Interviewer: How does a nanobody grip a patch of leucines, valines and aromatic rings while accommodating the polar and positively charged groups among them? That is the problem at this largely helical site on a CesT family type III secretion chaperone from Pseudomonas entomophila.

The target sequence is: MKSVFYSEVLRLHEHVGLSYEGSARDLDFAISVDGKFSVRLTECPTDYLVMSSVLSEVRADLALSLMRLNLVDEVASQYVFAVTSAGERLVIWRRMSEEDLKHHSLRDVFDEFADKCDAVLVGLNAPCC

The starting nanobody is: QVQLQESGGGLVQPGGSLRLSCAASGTLARLLVLGWYRQAPGKERELVASILGDSHTNYAESVEGRFTISRDNVKNTLYLQMNSLKPEDTAMYYCRDIFWGSWGQGTQVTVSS

Predicted structure:
């Protein structure tokens, strides 16, 4: 039986004019957006699909400012700001459960996520990687 | 989404100054990327200045050195200090929460002798 995630991943690829050639299980792929950034989708062991992007280098003072947006509330809980394990680049991510995808298609979530990545790049004044 | 309301526009002579304010409903500290855009008659809206987090600022080349964006998280207000104004700065100025996509209603700035 194919998962809701797999079905949504197929529709997402069709939406962006691509074909998904990977496995139906353990989803892990990336889509390049306008040559500015890549959006990675990874299926996590706890039944979530994680959408993430590694954007640009960040200074410590900016990273501290962004940590305020990680506060638990009804709005900021969808998007998380982090740095890569090497500590040099800004990461934005969010997760989706199968229940979330009953109310929002993955393509719509992807389009919103890409818009958020672009908004952060505008703030960084770094339009290209 | 946060509600945004601009103020501080008006008529000013070339070389003068204005300070625009953008009041936000809710906590401004949670707004990731804020900015000021402007739209002159017959032109598209253009980004004038942006602030990411508390102090990471960027400016359009046409206003660099003359305009300063800042935020006051206690007063829940975004500011645009506009100095050495030129007739080319005449436009409707809009505050925007760039990350969430909200727009203010706009405030008119007219630079004319």
């Amino acid at each position: 039986m194919k998962s809701v995630f797999y079905s949504e991943v197929l529709r997402l690829h069709e939406h962006v004019g691509l074909s998904y050639e990977g496995s139906a299980r353990d989803l892990d792929f990336a889509i390049s957006v306008d040559g500015k950034f890549s959006v990675r989708l990874t299926e996590c062991p706890t039944d979530y699909l994680v959408m993430s992007s590694v954007l640009s280098e960040v200074r410590a003072d900016l990273a501290l400012s962004l940590m305020r947006l990680n506060l638990v509330d009804e709005v900021a809980s969808q998007y998380v700001f982090a740095v890569t394990s090497a500590g040099e680049r800004l990461v934005i991510w969010r997760r989706m459960s199968e229940e979330d995808l009953k109310h929002h298609s993955l393509r719509d979530v992807f389009d919103e996520f890409a818009d958020k990545c672009d908004a952060v790049l505008v703030g960084l004044n770094a339009p290209c990687c | 989404q946060v509600q945004l309301q601009e103020s501080g526009g008006g008529l000013v002579q070339p070389g003068g100054s204005l300070r625009l304010s953008c009041a936000a409903s809710g906590t401004l500290a949670r707004l990731l990327v804020l900015g000021w855009y402007r739209q002159a008659p017959g032109k598209e809206r253009e980004l004038v200045a942006s602030i990411l987090g508390d102090s990471h600022t960027n400016y359009a080349e046409s206003v660099e050195g003359r305009f300063t964006i800042s935020r006051d998280n206690v007063k829940n207000t975004l500011y645009l200090q506009m100095n050495s104004l030129k007739p080319e700065d005449t436009a409707m100025y809009y505050c925007r929460d760039i990350f969430w996509g909200s727009w203010g209603q706009g405030t008119q700035v007219t630079v004319s002798s």

Designer: All structures and binding effects here are computed, not measured. Numbering runs sequentially along each chain, with no antibody scheme, and CDR1 to CDR3 are the nanobody's binding loops.

Interviewer: Comparing each mutant with the best design so far, what does N58H do?

Designer: It is predicted to be deleterious. Asn58 in CDR2 hydrogen-bonds to the target's Asn125 and Gly123 backbone. Histidine still rests against Asn125 but makes neither bond, suggesting that the amide's geometry matters.

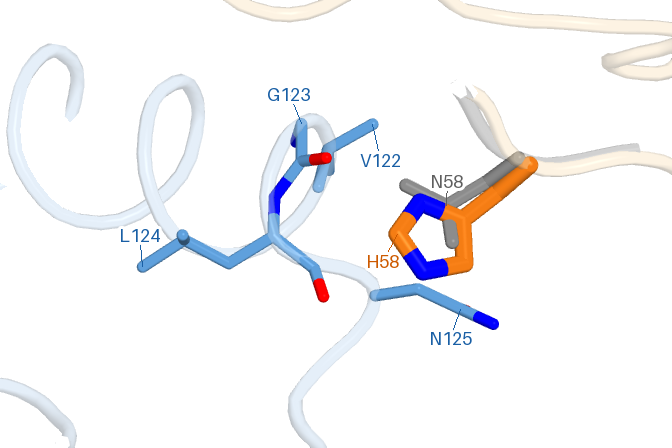
N58H near target Gly123 and Asn125, with the old side chain gray, the new one orange and target residues blue. The close-ups each come from a single predicted structure, whose polar contacts are dashed; the text goes by what most predictions agree on, which may be fewer bonds.

Interviewer: And I98E?

Designer: Predicted affinity is much lower. Ile98 in CDR3 covers target Ala119 and Val122, and the mutant has no reliable bound structure. Burying a carboxylate against those nonpolar groups is probably costly.

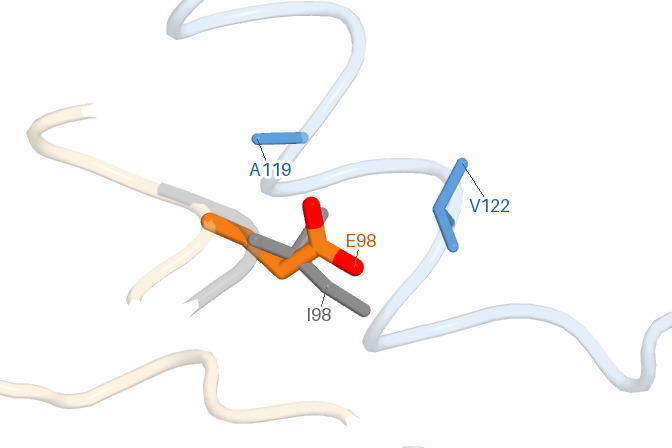
I98E beside target Ala119 and Val122.

Interviewer: What about V33L/L52R?

Designer: The pair is predicted to be strongly deleterious. Val33 in CDR1 grazes target Ala119, Val120 and Gly123, while Leu52 in CDR2 sits against target Leu62, Gly123 and Leu124. Arginine seems unsuited to that greasy surface, but the mutant's placement is uncertain and either substitution could contribute.

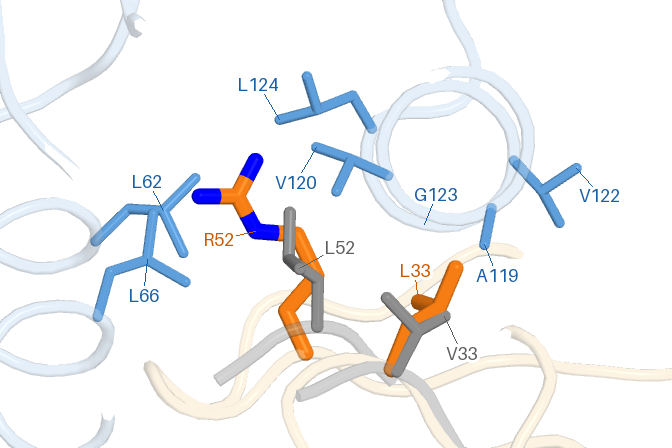
V33L/L52R laid onto the earlier design's pose, near target Leu62, Val120 and Leu124.

Interviewer: How does N58D fare?

Designer: Its predicted affinity is far lower, with no convincing binding arrangement. Aspartate resembles the binder's Asn58 in shape but adds charge and cannot donate a hydrogen bond, which the target's Gly123 backbone probably needs.

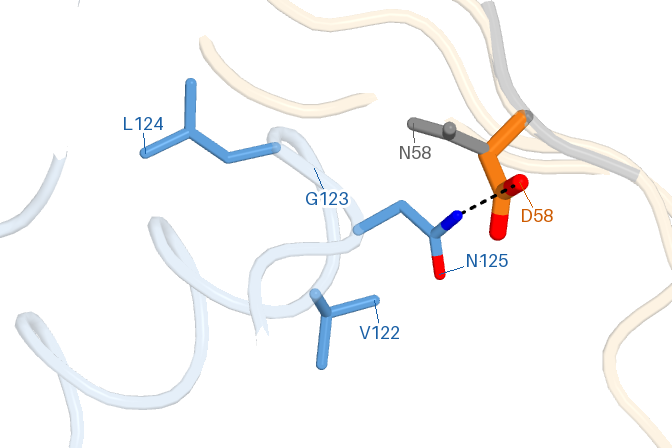
N58D with target Gly123 and Asn125.

Interviewer: What happens with F99V?

Designer: Predicted affinity drops sharply. Phe99 in CDR3 nestles among target Tyr79, Phe81, Ile92, Lys116 and Val120, with a backbone hydrogen bond to Lys116. Valine is presumably too short to fill that pocket, and the mutant cannot be placed reliably.

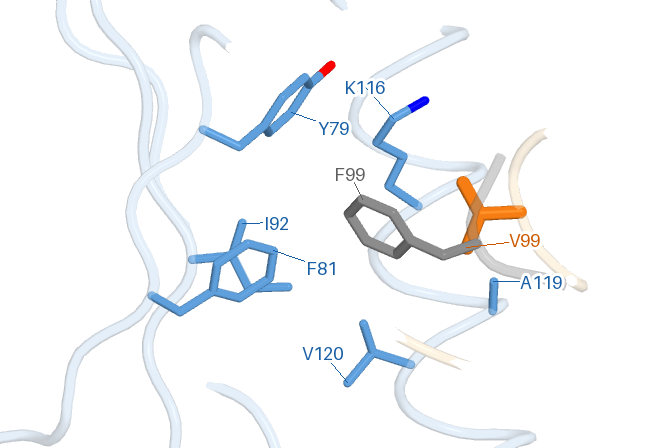
F99V among target Tyr79, Phe81, Ile92 and Lys116.

Interviewer: And L52P?

Designer: It is predicted to be highly deleterious, leaving the complex uncertain. Proline probably loses leucine's reach toward target Leu62 and Leu124, and its constrained backbone may distort CDR2.

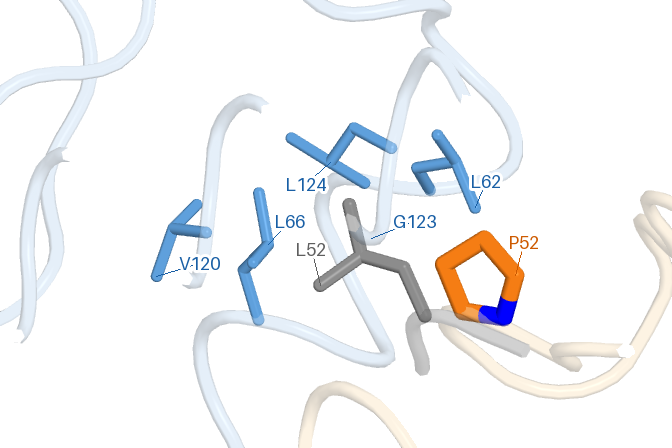
L52P near target Leu62, Gly123 and Leu124.

Interviewer: What does V33L do alone?

Designer: Predicted affinity is lower, though less so than with L52R, implicating arginine in that larger loss. Leucine presses more closely on target Ala119 and Gly123, but binder His56 loses contact with target Leu124. The added bulk may nudge CDR2 away.

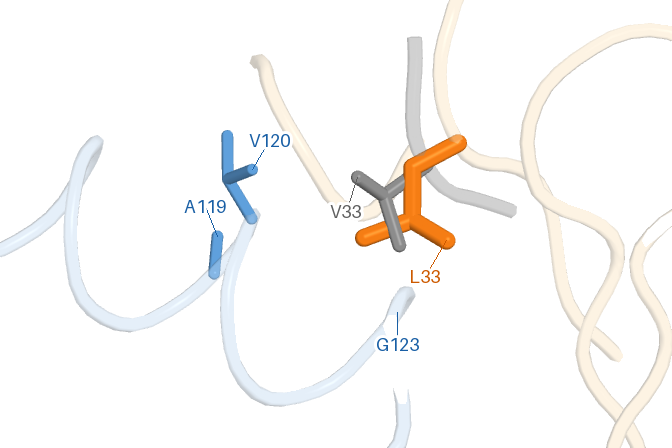
V33L beside target Ala119, Val120 and Gly123.

Interviewer: How about S50T?

Designer: This is predicted to be beneficial and is carried forward. Either residue at this CDR2 position only brushes target Val122 and Gly123. Binder Asn58 gains contact with target Ala126 but loses its hydrogen bond to Asn125, so the contacts offer no clear explanation.

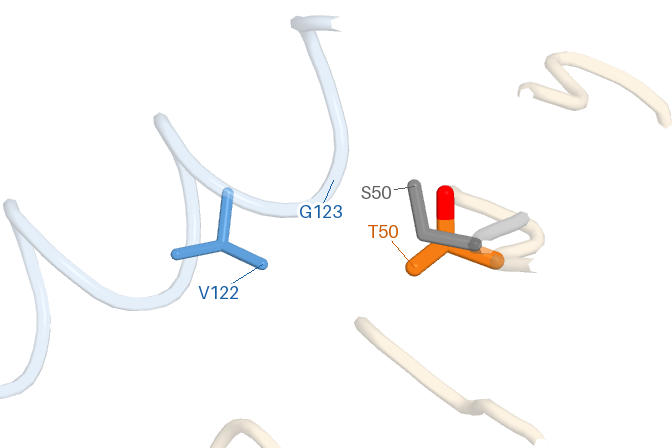
S50T next to target Val122 and Gly123.

Interviewer: With Thr50 in place, what about R30M/Y59I?

Designer: That mutant has lower predicted affinity. Arg30 in CDR1 lies against target Leu71 here, whereas methionine only skims target Leu69 and Asp73. In CDR2, isoleucine loses Tyr59's light contact with target Ala126 and Pro127. Either loss could matter.

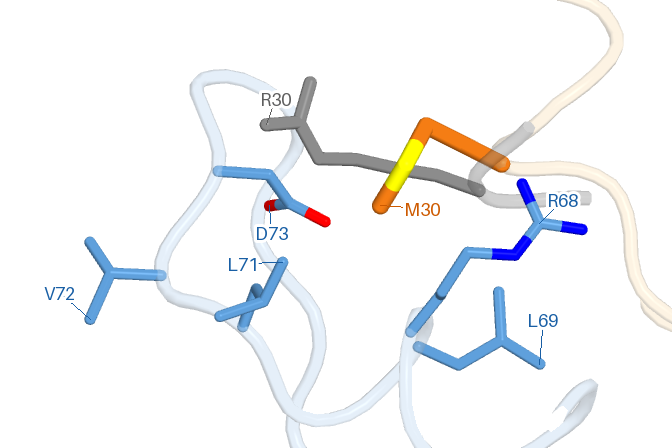
R30M near target Leu69, Leu71 and Asp73.

Interviewer: And L31F?

Designer: It is predicted to be neutral and is not kept. Leu31 in CDR1 has no persistent target contact, and phenylalanine only just reaches target Leu69, probably burying little extra surface.

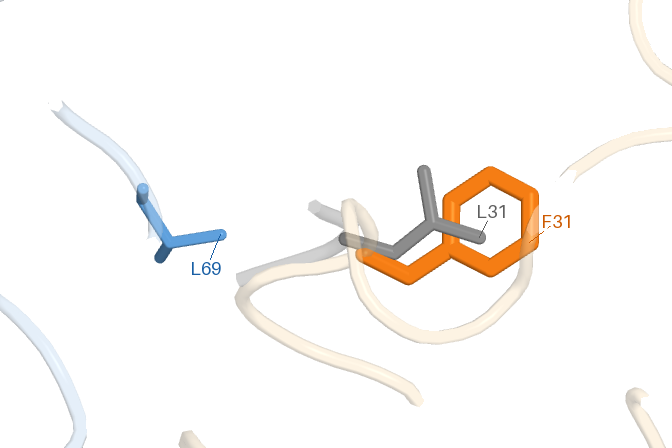
L31F with target Leu69.

Interviewer: What about L31V?

Designer: Predicted affinity is essentially unchanged, so Leu31 stays. Valine also grazes target Leu69. Binder Leu52 and His56 lose contact with target Leu66 and Leu62, respectively, at no apparent net cost.

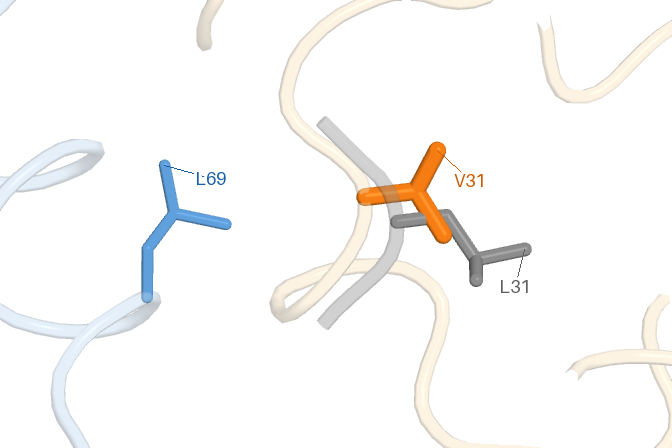
L31V with target Leu69.

Interviewer: How does A29V/V33L compare?

Designer: It is predicted to be deleterious. Position 29 in CDR1 keeps its faint contact with target Arg68 and Leu69, while binder Leu33 presses on target Ala119. The result resembles V33L alone, although A29V's own effect is unresolved.

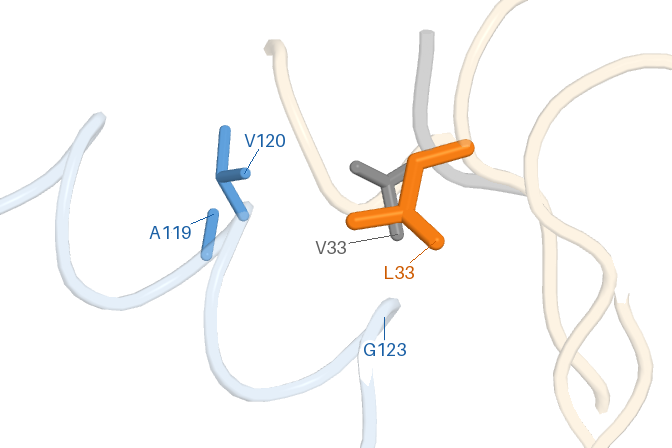
V33L near target Ala119, Val120 and Gly123.

Interviewer: What comes of T50H/L52F?

Designer: Much lower predicted affinity, with no dependable bound structure. Binder Leu52 fits against target Leu62, Leu66, Gly123 and Leu124, while binder Thr50 skims Val122 and Gly123. Two rings may overcrowd this space, but their effects cannot be separated.

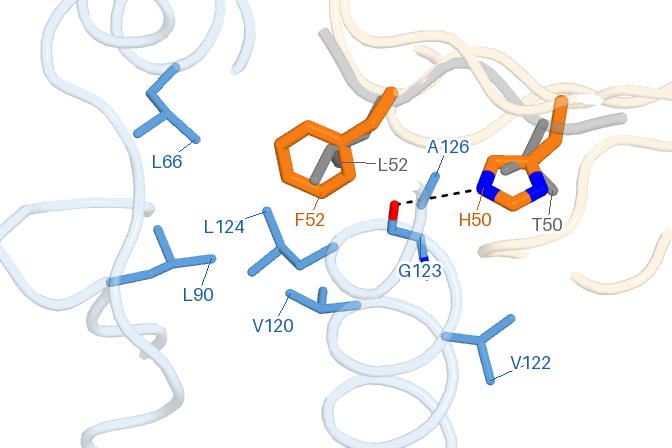
T50H/L52F among target Leu66, Val122, Gly123 and Leu124.

Interviewer: And L52Y/G53L?

Designer: This pair is predicted to be severely deleterious, and its placement is unresolved. Gly53 in CDR2 lies close to target Ser65 and Leu66, perhaps leaving no room for leucine. Tyrosine may also be too bulky for the space binder Leu52 occupies.

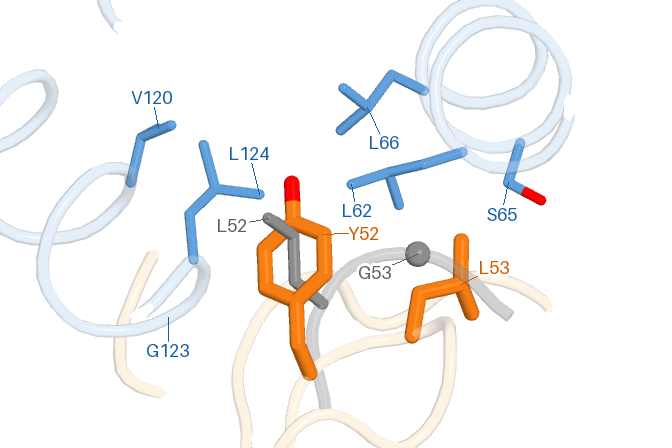
L52Y/G53L near target Leu62, Ser65, Leu66 and Leu124.

Interviewer: What does L32Y do?

Designer: Predicted affinity is higher, making this the best design so far. Leu32 in CDR1 contacts target Leu66, Leu69 and Phe81. Tyrosine keeps the latter two and hydrogen-bonds to target Ser77, although binder Phe99 loses contact with Phe81. A nonpolar ring with a polar tip plausibly suits this boundary of the hydrophobic patch.

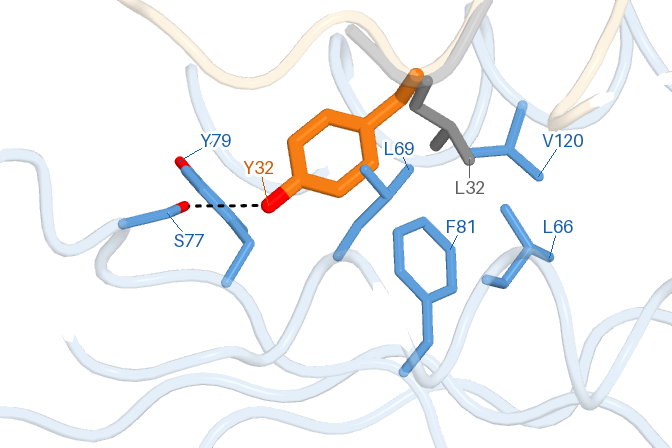
L32Y among target Leu69, Ser77 and Phe81.

Interviewer: From there, how does R30S/D54E fare?

Designer: It is predicted to be deleterious. Binder Arg30 now forms a salt bridge with target Asp73 and hydrogen-bonds to the backbone of Leu69 and Leu71; serine merely brushes target Val72. In CDR2, Glu54 makes a backbone hydrogen bond to target Ser65 but lacks Asp54's salt bridge with target Arg68. Both changes may contribute.

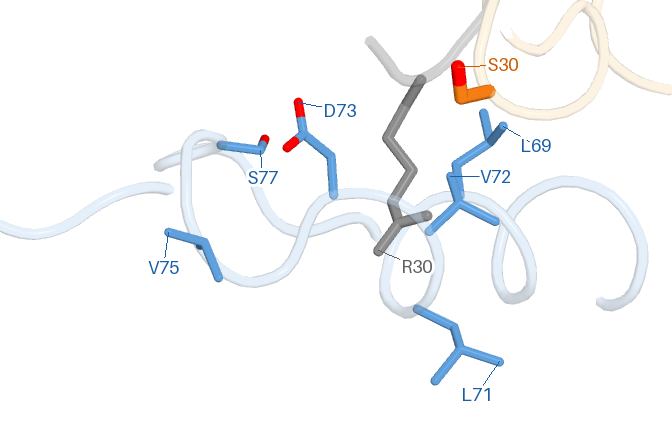
R30S near target Leu69, Leu71, Val72 and Asp73.

Interviewer: What about Y32D?

Designer: Predicted affinity falls steeply. Aspartate still touches target Leu69 but loses Phe81 and the bond to Ser77. Binder Arg30 gains packing against target Asp73, apparently too little to offset a short, charged residue beside nonpolar surface.

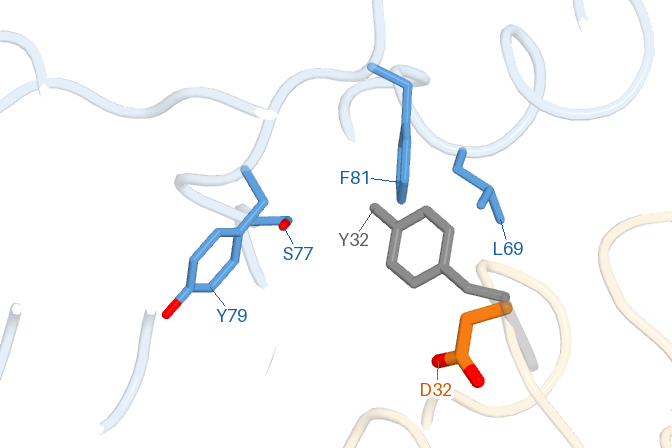
Y32D with target Leu69, Ser77 and Phe81.

Interviewer: And D54L/Y59V?

Designer: Together they are predicted to be beneficial, and both are kept. Binder Leu54 gives up the salt bridge but lies along target Ser65, Arg68 and Leu69, with a backbone hydrogen bond to Ser65. Binder Val59, like tyrosine, only grazes target Ala126 and Pro127.

Elsewhere, binder Tyr32 gains a hydrogen bond to target Asn70, binder Leu52 trades target Leu66 for Val120, and framework Ala60 meets target Pro127. Broader nonpolar packing may explain the gain, but neither substitution can be credited alone.

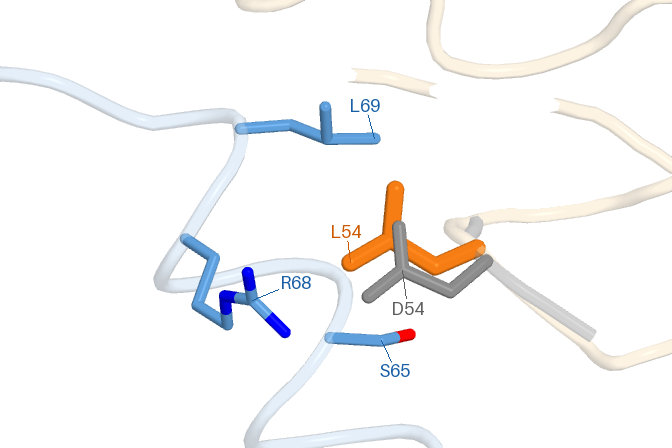
D54L beside target Ser65, Arg68 and Leu69.

Interviewer: Which design is best overall?

Designer: The one carrying L32Y/S50T/D54L/Y59V, with a confidently modelled interface and much higher predicted affinity than the start.

Its sequence is: QVQLQESGGGLVQPGGSLRLSCAASGTLARLYVLGWYRQAPGKERELVATILGLSHTNVAESVEGRFTISRDNVKNTLYLQMNSLKPEDTAMYYCRDIFWGSWGQGTQVTVSS

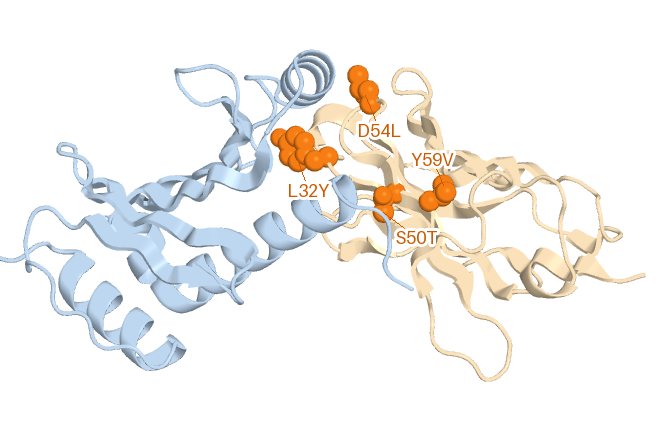
The whole final complex, with the target pale blue, the binder pale orange and the L32Y/S50T/D54L/Y59V side chains as orange spheres.

Interviewer: So what does this target want from a binder?

Designer: The predictions favor closely fitted hydrophobic side chains with well-placed hydrogen bonds. In CDR3, that means nonpolar Ile98 on target Ala119 and Val122, with aromatic Phe99 and Trp100 against target Tyr79 and Lys116, though no mutant tests Trp100. In CDR2, they favor Leu52 against the target's leucines, the Asn58 amide for backbone bonding, threonine at 50, and Leu54 together with Val59. In CDR1, Tyr32 supplies both packing and a hydroxyl, while position 31 tolerates other nonpolar residues.

They disfavor negative charge at binder positions 32, 58 and 98, histidine at 58, shrinking Phe99 and enlarging Val33. Every mutant replacing Leu52 or Arg30 also has lower predicted affinity, although most carry a second substitution, so both are best retained.